The target is a bacterial multicopper oxidase domain-containing protein.

Target sequence: MDGSIPTGLSTLAPLTDPGPQPAREFSFDGMSKINGKVYDMADPGFTVPKGVTERWRFTTKGNAPHPVHVHGAYFQVASRVGGRGELFPWEYGWKDTVLLEDGETVDVLIRFDHSAVSGLYLMHCHKLEHEDMGMMTNFTVE

Starting binder: HRSYEEIKREYVERLLRIVRRGSEMLRNVSRGDLRRAARILYELFREIRRVDNELRRRYPDYDFFADVSFYYEDGGWRVRLYISMSKYPPR

The predicted pose of the binder on its target:
Amino acid sequence: MDGSIPTGLSTLAPLTDPGPQPAREFSFDGMSKINGKVYDMADPGFTVPKGVTERWRFTTKGNAPHPVHVHGAYFQVASRVGGRGELFPWEYGWKDTVLLEDGETVDVLIRFDHSAVSGLYLMHCHKLEHEDMGMMTNFTVE
Amino acid sequence: HRSYEEIKREYVERLLRIVRRGSEMLRNVSRGDLRRAARILYELFREIRRVDNELRRRYPDYDFFADVSFYYEDGGWRVRLYISMSKYPPR
């Protein structure tokens, strides 16, 4: 198990921006919902193709901050609009969690490489109270 | 006054027990039964989060993250564990 970016001294090339339209949008709503749904084990979620760089857009209808955590891949924060409106220096680079504040739209670029394990993964708010209340979704990578 | 290596060993041992139990729960889950696989994934994730939170309280200089995912191989679901443990920088 690799618990860190290998050779943290080497820089991975930035993902090529696929353009301004997001492939997927996720609204972190209230204390428990993503896109209007509390986590439902019966909901099959969505499927993310390997080898395709996607723009994912995170927004919120309140109860921020939401630390948005994605399993299975690292991503790059592409933009932060609203709120403070810009990225701090430490927000550049590869992340698995991004903080979402009230009034913000945060876009990330994410790719599950062809070497990624096809499987079932989670995305969720990393705030314990919201996570416990079901602010979570599953997805498959194929 | 435990070392990084001792703390990491404790963390890994706790997580491996969870993985073993998860593997048992998955033994009879078919490839197409994504609903049951997702339910088991959620349960293991919740157990891992409880370990993460317990260890953060015991070792406040460290942060603990473990991600779990499932993949299907050789006629069965397998558990993949991604472990991250880091020490906060000094103030």

All structures and binding effects here are predicted by computer, not measured in a laboratory.

## Mutant 1: p.Phe45His and p.Tyr82Met

The binder's Phe45, in helix 2, rests against target His71, Leu122, His124, Glu131 and Met136. Its Tyr82, in strand 2, touches target Gly3 and hydrogen-bonds to Tyr74. If the binder undergoes both swaps, its complex is predicted to form more readily, and this mutant becomes the template for further swaps.

His45 keeps most of the packing and adds a hydrogen bond to target Glu131, while Met82 finds no lasting partner. A polar ring may suit this partly charged patch, though either swap could be responsible.

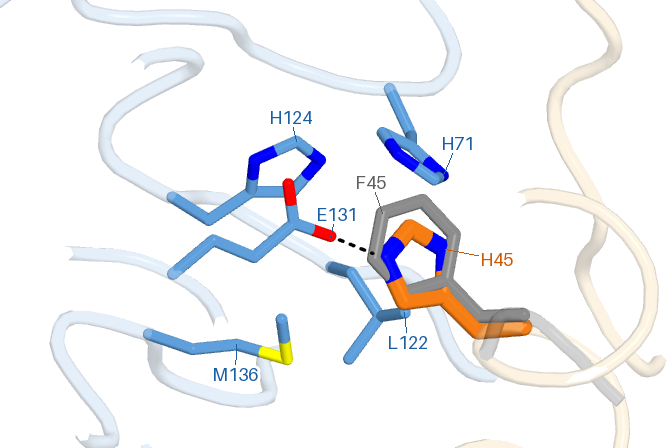
The p.Phe45His swap beside target His71, Leu122, His124, Glu131 and Met136, with the old side chain gray, the new one orange and target residues blue. In every panel, a dashed line is a polar contact in that particular model; some don't hold up in repeat predictions, and the text doesn't count them.

## Mutant 2: p.Tyr71Val

Binder Tyr71, in strand 1, lies against target Val117. With valine there, the modelled binder appears to bind much more tightly, and the swap joins the template.

The binder shifts: Val71 meets target Ala116, and binder Tyr72 gains a backbone hydrogen bond to target Ser118. A small, strand-favoring side chain probably lets the two strands pair more fully.

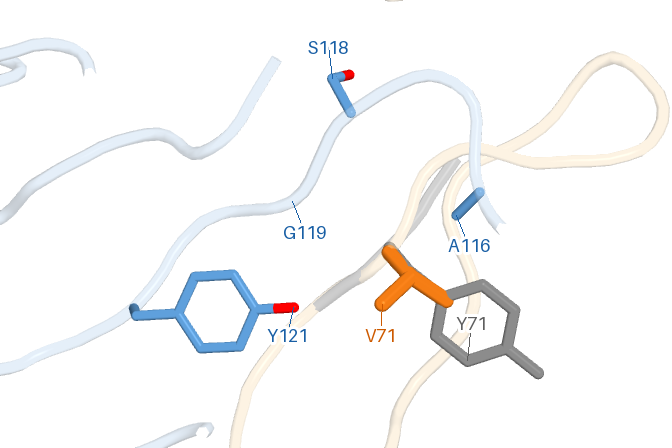
The p.Tyr71Val swap near target Ala116, Ser118, Gly119 and Tyr121, with the old binder overlaid on the new pose.

## Mutant 3: p.Leu41Phe and p.Phe65Met

The binder's helical Leu41 contacts target Leu120, Tyr121 and Leu122, and its strand 1 Phe65 contacts target His69 and His126. In silico, this mutant's affinity falls far below the template's, so neither swap stays.

Phe41 additionally reaches target Asn138, but Met65 loses His126, and several contacts elsewhere disappear. Crowding at 41 or the missing ring at 65 could explain the drop.

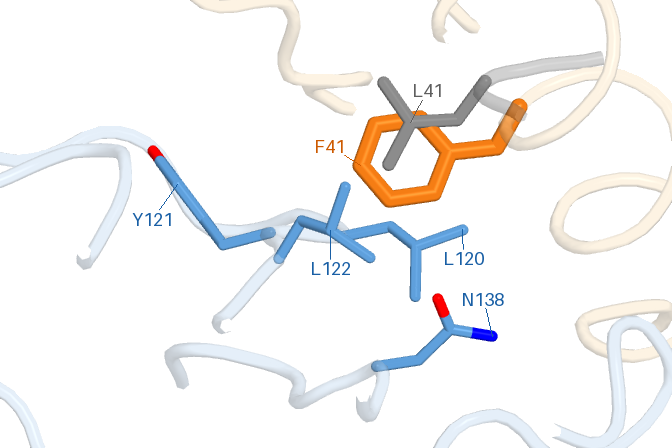
The p.Leu41Phe swap with target Leu120, Tyr121, Leu122 and Asn138.

## Mutant 4: p.Asp67Glu

In strand 1, binder Asp67 hydrogen-bonds to target His69 and His71, close to the like-charged Asp96. Given glutamate instead, the binder is expected to bind less readily, and the template keeps Asp67.

Glu67 still bonds to target His69 but trades the His71 bond for one to the backbone of Gly72. The charge is unchanged, so the longer side chain probably fits the histidine pair less well.

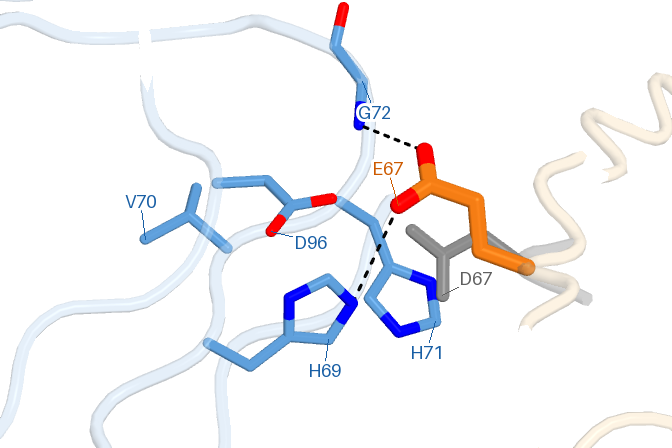
The p.Asp67Glu swap among target His69, Val70, His71, Gly72 and Asp96.

## Mutant 5: p.Ala37Phe and p.Val68His

Binder Ala37, in helix 2, grazes target Leu120, and the backbone of binder Val68, in strand 1, hydrogen-bonds to target His71. If both are swapped, the complex is predicted to form far less readily, and the template stands.

The model cannot place this binder reliably, so no contacts explain the result. Either larger side chain might disturb the binder's fold or its fit.

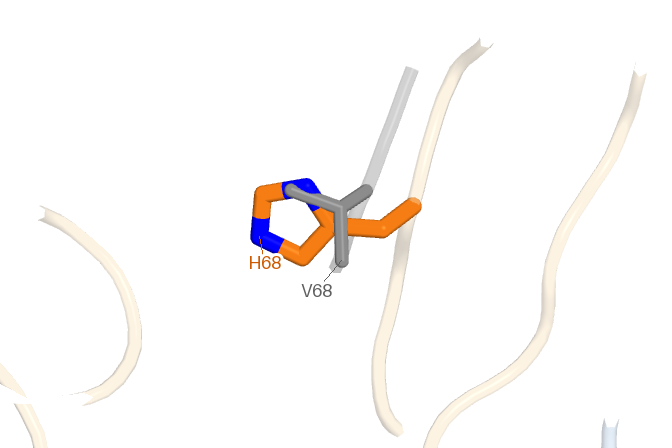
The p.Val68His swap, overlaid on the earlier pose, with no target residue near enough to draw.

## Mutant 6: p.Arg80Glu

Binder Arg80, in strand 2, forms a salt bridge with target Asp2. With the charge reversed, the binder appears in the model to bind more tightly, and the template takes Glu80.

Glu80 has no stable target partner, though binder Arg49 gains packing against target Glu131, and binder Glu73 against target Ala116. The salt bridge seems dispensable, but the local contacts do not explain the gain.

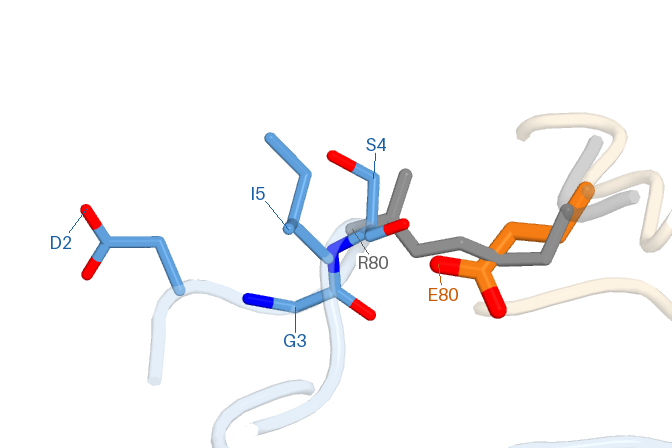
The p.Arg80Glu swap near target Asp2, Gly3, Ser4 and Ile5.

## Mutant 7: p.Asn53His and p.Met82His

The binder's helical Asn53 brushes target Leu128, and its Met82 brushes target Tyr74 and Asp96. In silico, this mutant's affinity is on par with the template's, and the swaps are left out.

His53 settles against target Leu128, while His82 makes no consistent contact. Both positions may be peripheral, or their effects may cancel.

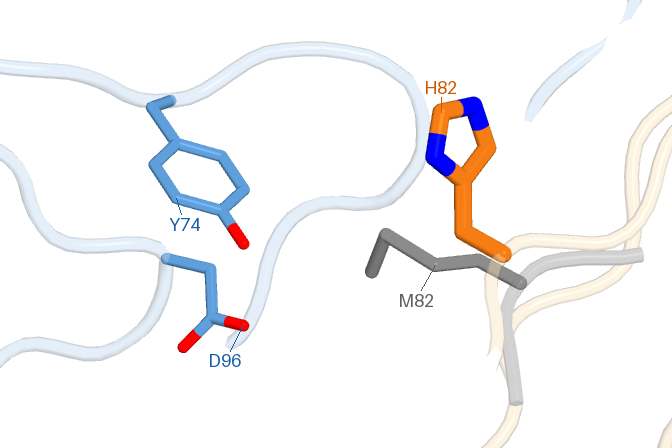
The p.Met82His swap near target Tyr74 and Asp96.

## Mutant 8: p.Leu34Lys

Binder Leu34, in helix 2, only skims target Thr140. Given lysine, the binder is predicted to bind about as before, and the template is unchanged.

Lys34 forms a salt bridge with target Glu142. If exposed to water, such a pair may gain little over its solvated partners.

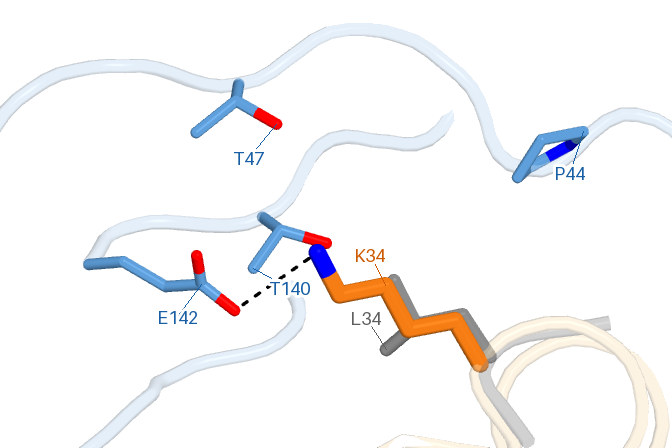
The p.Leu34Lys swap with target Pro44, Thr47, Thr140 and Glu142.

## Mutant 9: p.Tyr42Val and p.Phe70Val

The binder's helical Tyr42 sits against target Tyr39, Met41 and Met136. Its Phe70, in strand 1, both touches target Leu120 and pairs with its backbone. If both become valine, the complex is expected to form less readily, so the template keeps its rings.

Val70 retains both interactions, but Val42 no longer reaches target Met41. An underfilled hydrophobic patch at 42 is a plausible cause, though neither swap is tested alone.

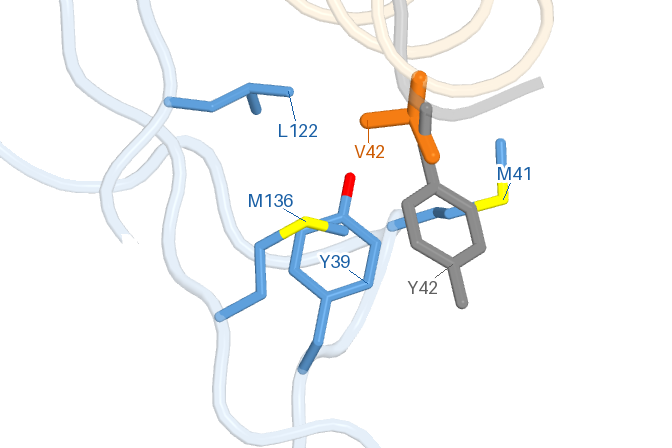
The p.Tyr42Val swap with target Tyr39, Met41, Leu122 and Met136.

## Mutant 10: p.His45Ile and p.Phe65Thr

Binder His45 contacts target Leu122 and Met136 and hydrogen-bonds to Glu131, while binder Phe65 leans on target His126. With these swaps, the modelled binder appears to bind less tightly, and both are discarded.

Ile45 keeps only Leu122, and Thr65 scarcely reaches His126. Losing the hydrogen bond, the ring packing or both probably accounts for the decline.

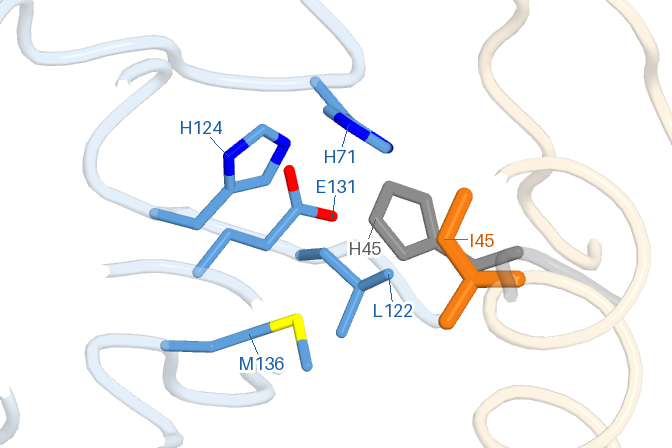
The p.His45Ile swap with target His71, Leu122, His124, Glu131 and Met136.

## Mutant 11: p.Ala38Leu and p.Ser69Asn

The binder's helical Ala38 lightly touches target Tyr39, Met41, Leu120 and Asn138, and its strand 1 Ser69 rests on target Tyr121. In silico, this mutant's affinity improves on the template's, and both swaps carry forward.

Leu38 packs against target Leu120 and Asn138, and Asn69 adds a hydrogen bond to target His71. Binder Leu34 also settles onto target Pro44 and Leu120, while a few other contacts lapse. Fuller packing, the new bond or both may help.

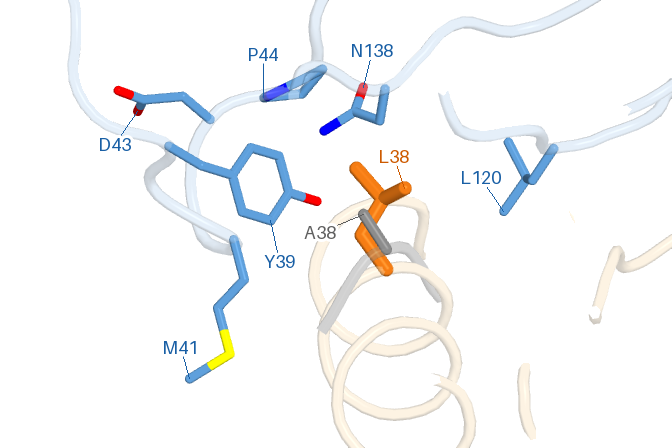
The p.Ala38Leu swap with target Tyr39, Met41, Asp43, Pro44, Leu120 and Asn138.

## Mutant 12: p.Tyr72Trp and p.Ser84Lys

Binder Tyr72, in strand 1, pairs backbone to backbone with target Val117 and Ser118, whereas binder Ser84 has no regular partner. Carrying both swaps, the binder is predicted to bind much as before, and the template stays.

Trp72 keeps the pairing and touches target Val117, and Lys84 forms a salt bridge with target Asp96. These additions seem to contribute little.

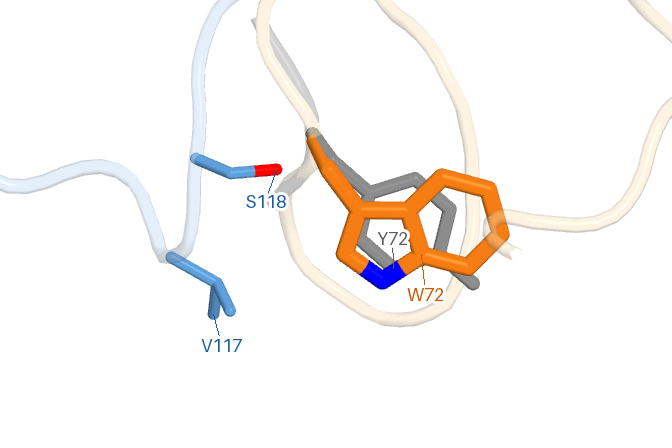
The p.Tyr72Trp swap beside target Val117 and Ser118.

## Mutant 13: p.Leu34Lys and p.Tyr72Trp

Binder Leu34 now contacts target Pro44 and Leu120, and binder Tyr72 pairs with the target's strand. If both are swapped, the complex is predicted to form about as readily, and neither is adopted.

Lys34 exchanges that packing for a hydrogen bond to target Thr140, perhaps an even trade. Trp72 again adds contact with target Val117.

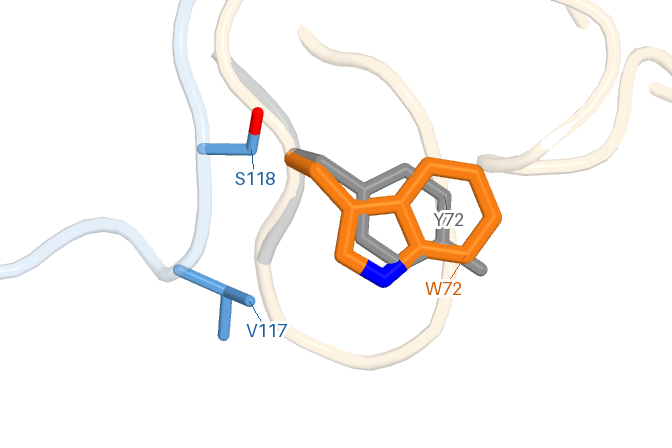
The p.Tyr72Trp swap with target Val117 and Ser118.

## Mutant 14: p.Leu34Lys and p.Ser84Lys

Binder Leu34 lies on target Pro44 and Leu120, and binder Ser84 lacks a lasting contact. With lysine at both, the modelled binder appears to bind about as tightly, leaving the template in place.

Lys34 touches target Leu120, hydrogen-bonds to Thr140 and pairs with Glu142, while Lys84 pairs with target Asp96. The cost of shedding water may offset these bridges.

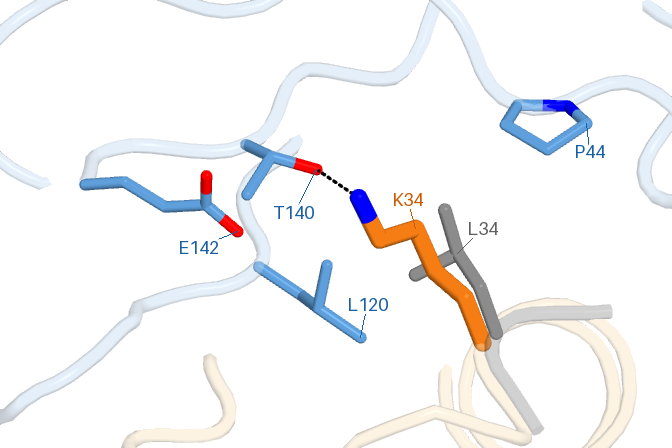
The p.Leu34Lys swap with target Pro44, Leu120, Thr140 and Glu142.

## Mutant 15: p.Tyr72Phe

Binder Tyr72 holds target Val117 and Ser118 through its backbone. In silico, the phenylalanine mutant's affinity roughly matches the template's, and tyrosine stays.

Phe72 makes the same bonds, suggesting that the backbone matters more here than the choice of ring.

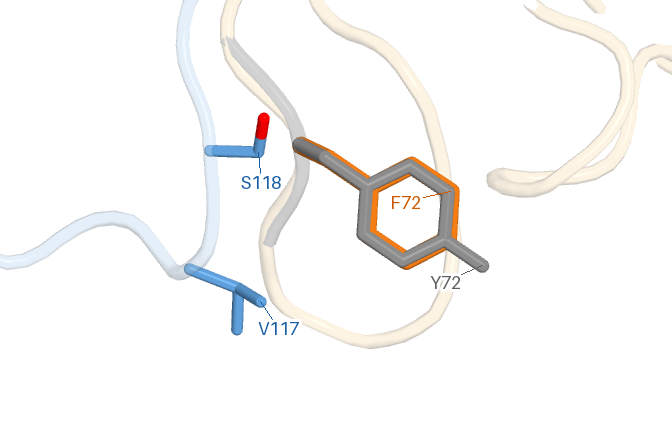
The p.Tyr72Phe swap beside target Val117 and Ser118.

## Mutant 16: p.Leu34Lys

Binder Leu34 covers target Pro44 and Leu120. Given lysine alone, the binder is expected to bind about as before, so leucine remains.

Lys34 turns to target Thr140 and Glu142, and these polar contacts apparently just replace the lost packing.

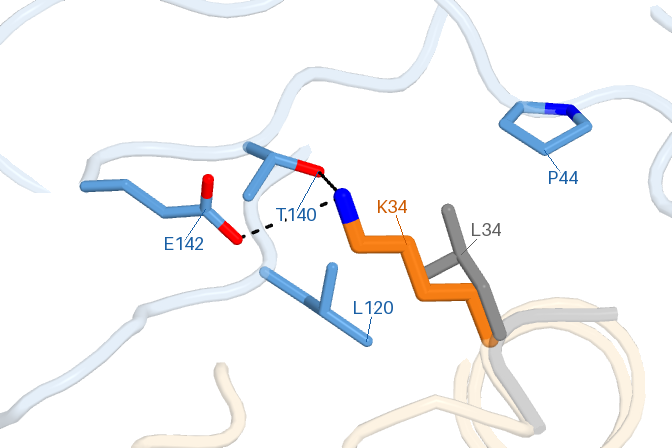
The p.Leu34Lys swap near target Pro44, Leu120, Thr140 and Glu142.

## What the predictions favor

The best design is mutant 11, carrying p.Ala38Leu, p.Phe45His, p.Ser69Asn, p.Tyr71Val, p.Arg80Glu and p.Tyr82Met. It has a confidently modelled interface and is predicted to bind far better than the starting binder.

Final binder: HRSYEEIKREYVERLLRIVRRGSEMLRNVSRGDLRRALRILYELHREIRRVDNELRRRYPDYDFFADVNFVYEDGGWRVELMISMSKYPPR

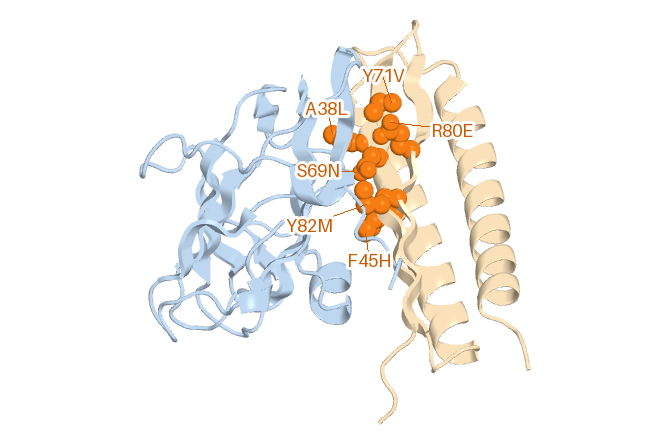
The final complex, with the target pale blue, the binder pale orange and side chains that differ from the start as orange spheres.

The predictions favor a binder helix that covers the target's hydrophobic surface around Met41, Leu120, Leu122 and Met136, using leucines at 38 and 41 and tyrosine at 42. The helix also meets target Glu131 with a hydrogen-bonding His45 and a positive Arg49.

Alongside it, the binder's strand 1 pairs with the backbone of target Val117, Ser118 and Leu120 through positions 70 and 72, with a small valine favored at 71. The target's histidines are met by a ring at 65, a short aspartate at 67 and a polar asparagine at 69. Apart from 67 and 71, these side-chain preferences rest on paired swaps or modelled contacts alone.

The predictions argue against tyrosine at 71, glutamate at 67 and arginine at 80. They also disfavor enlarging 37 and 68 together, shrinking 42 and 70 together, and replacing Phe65 along with Leu41 or His45. Extra salt bridges from 34 or 84 and other rings at 72 bring no clear predicted gain.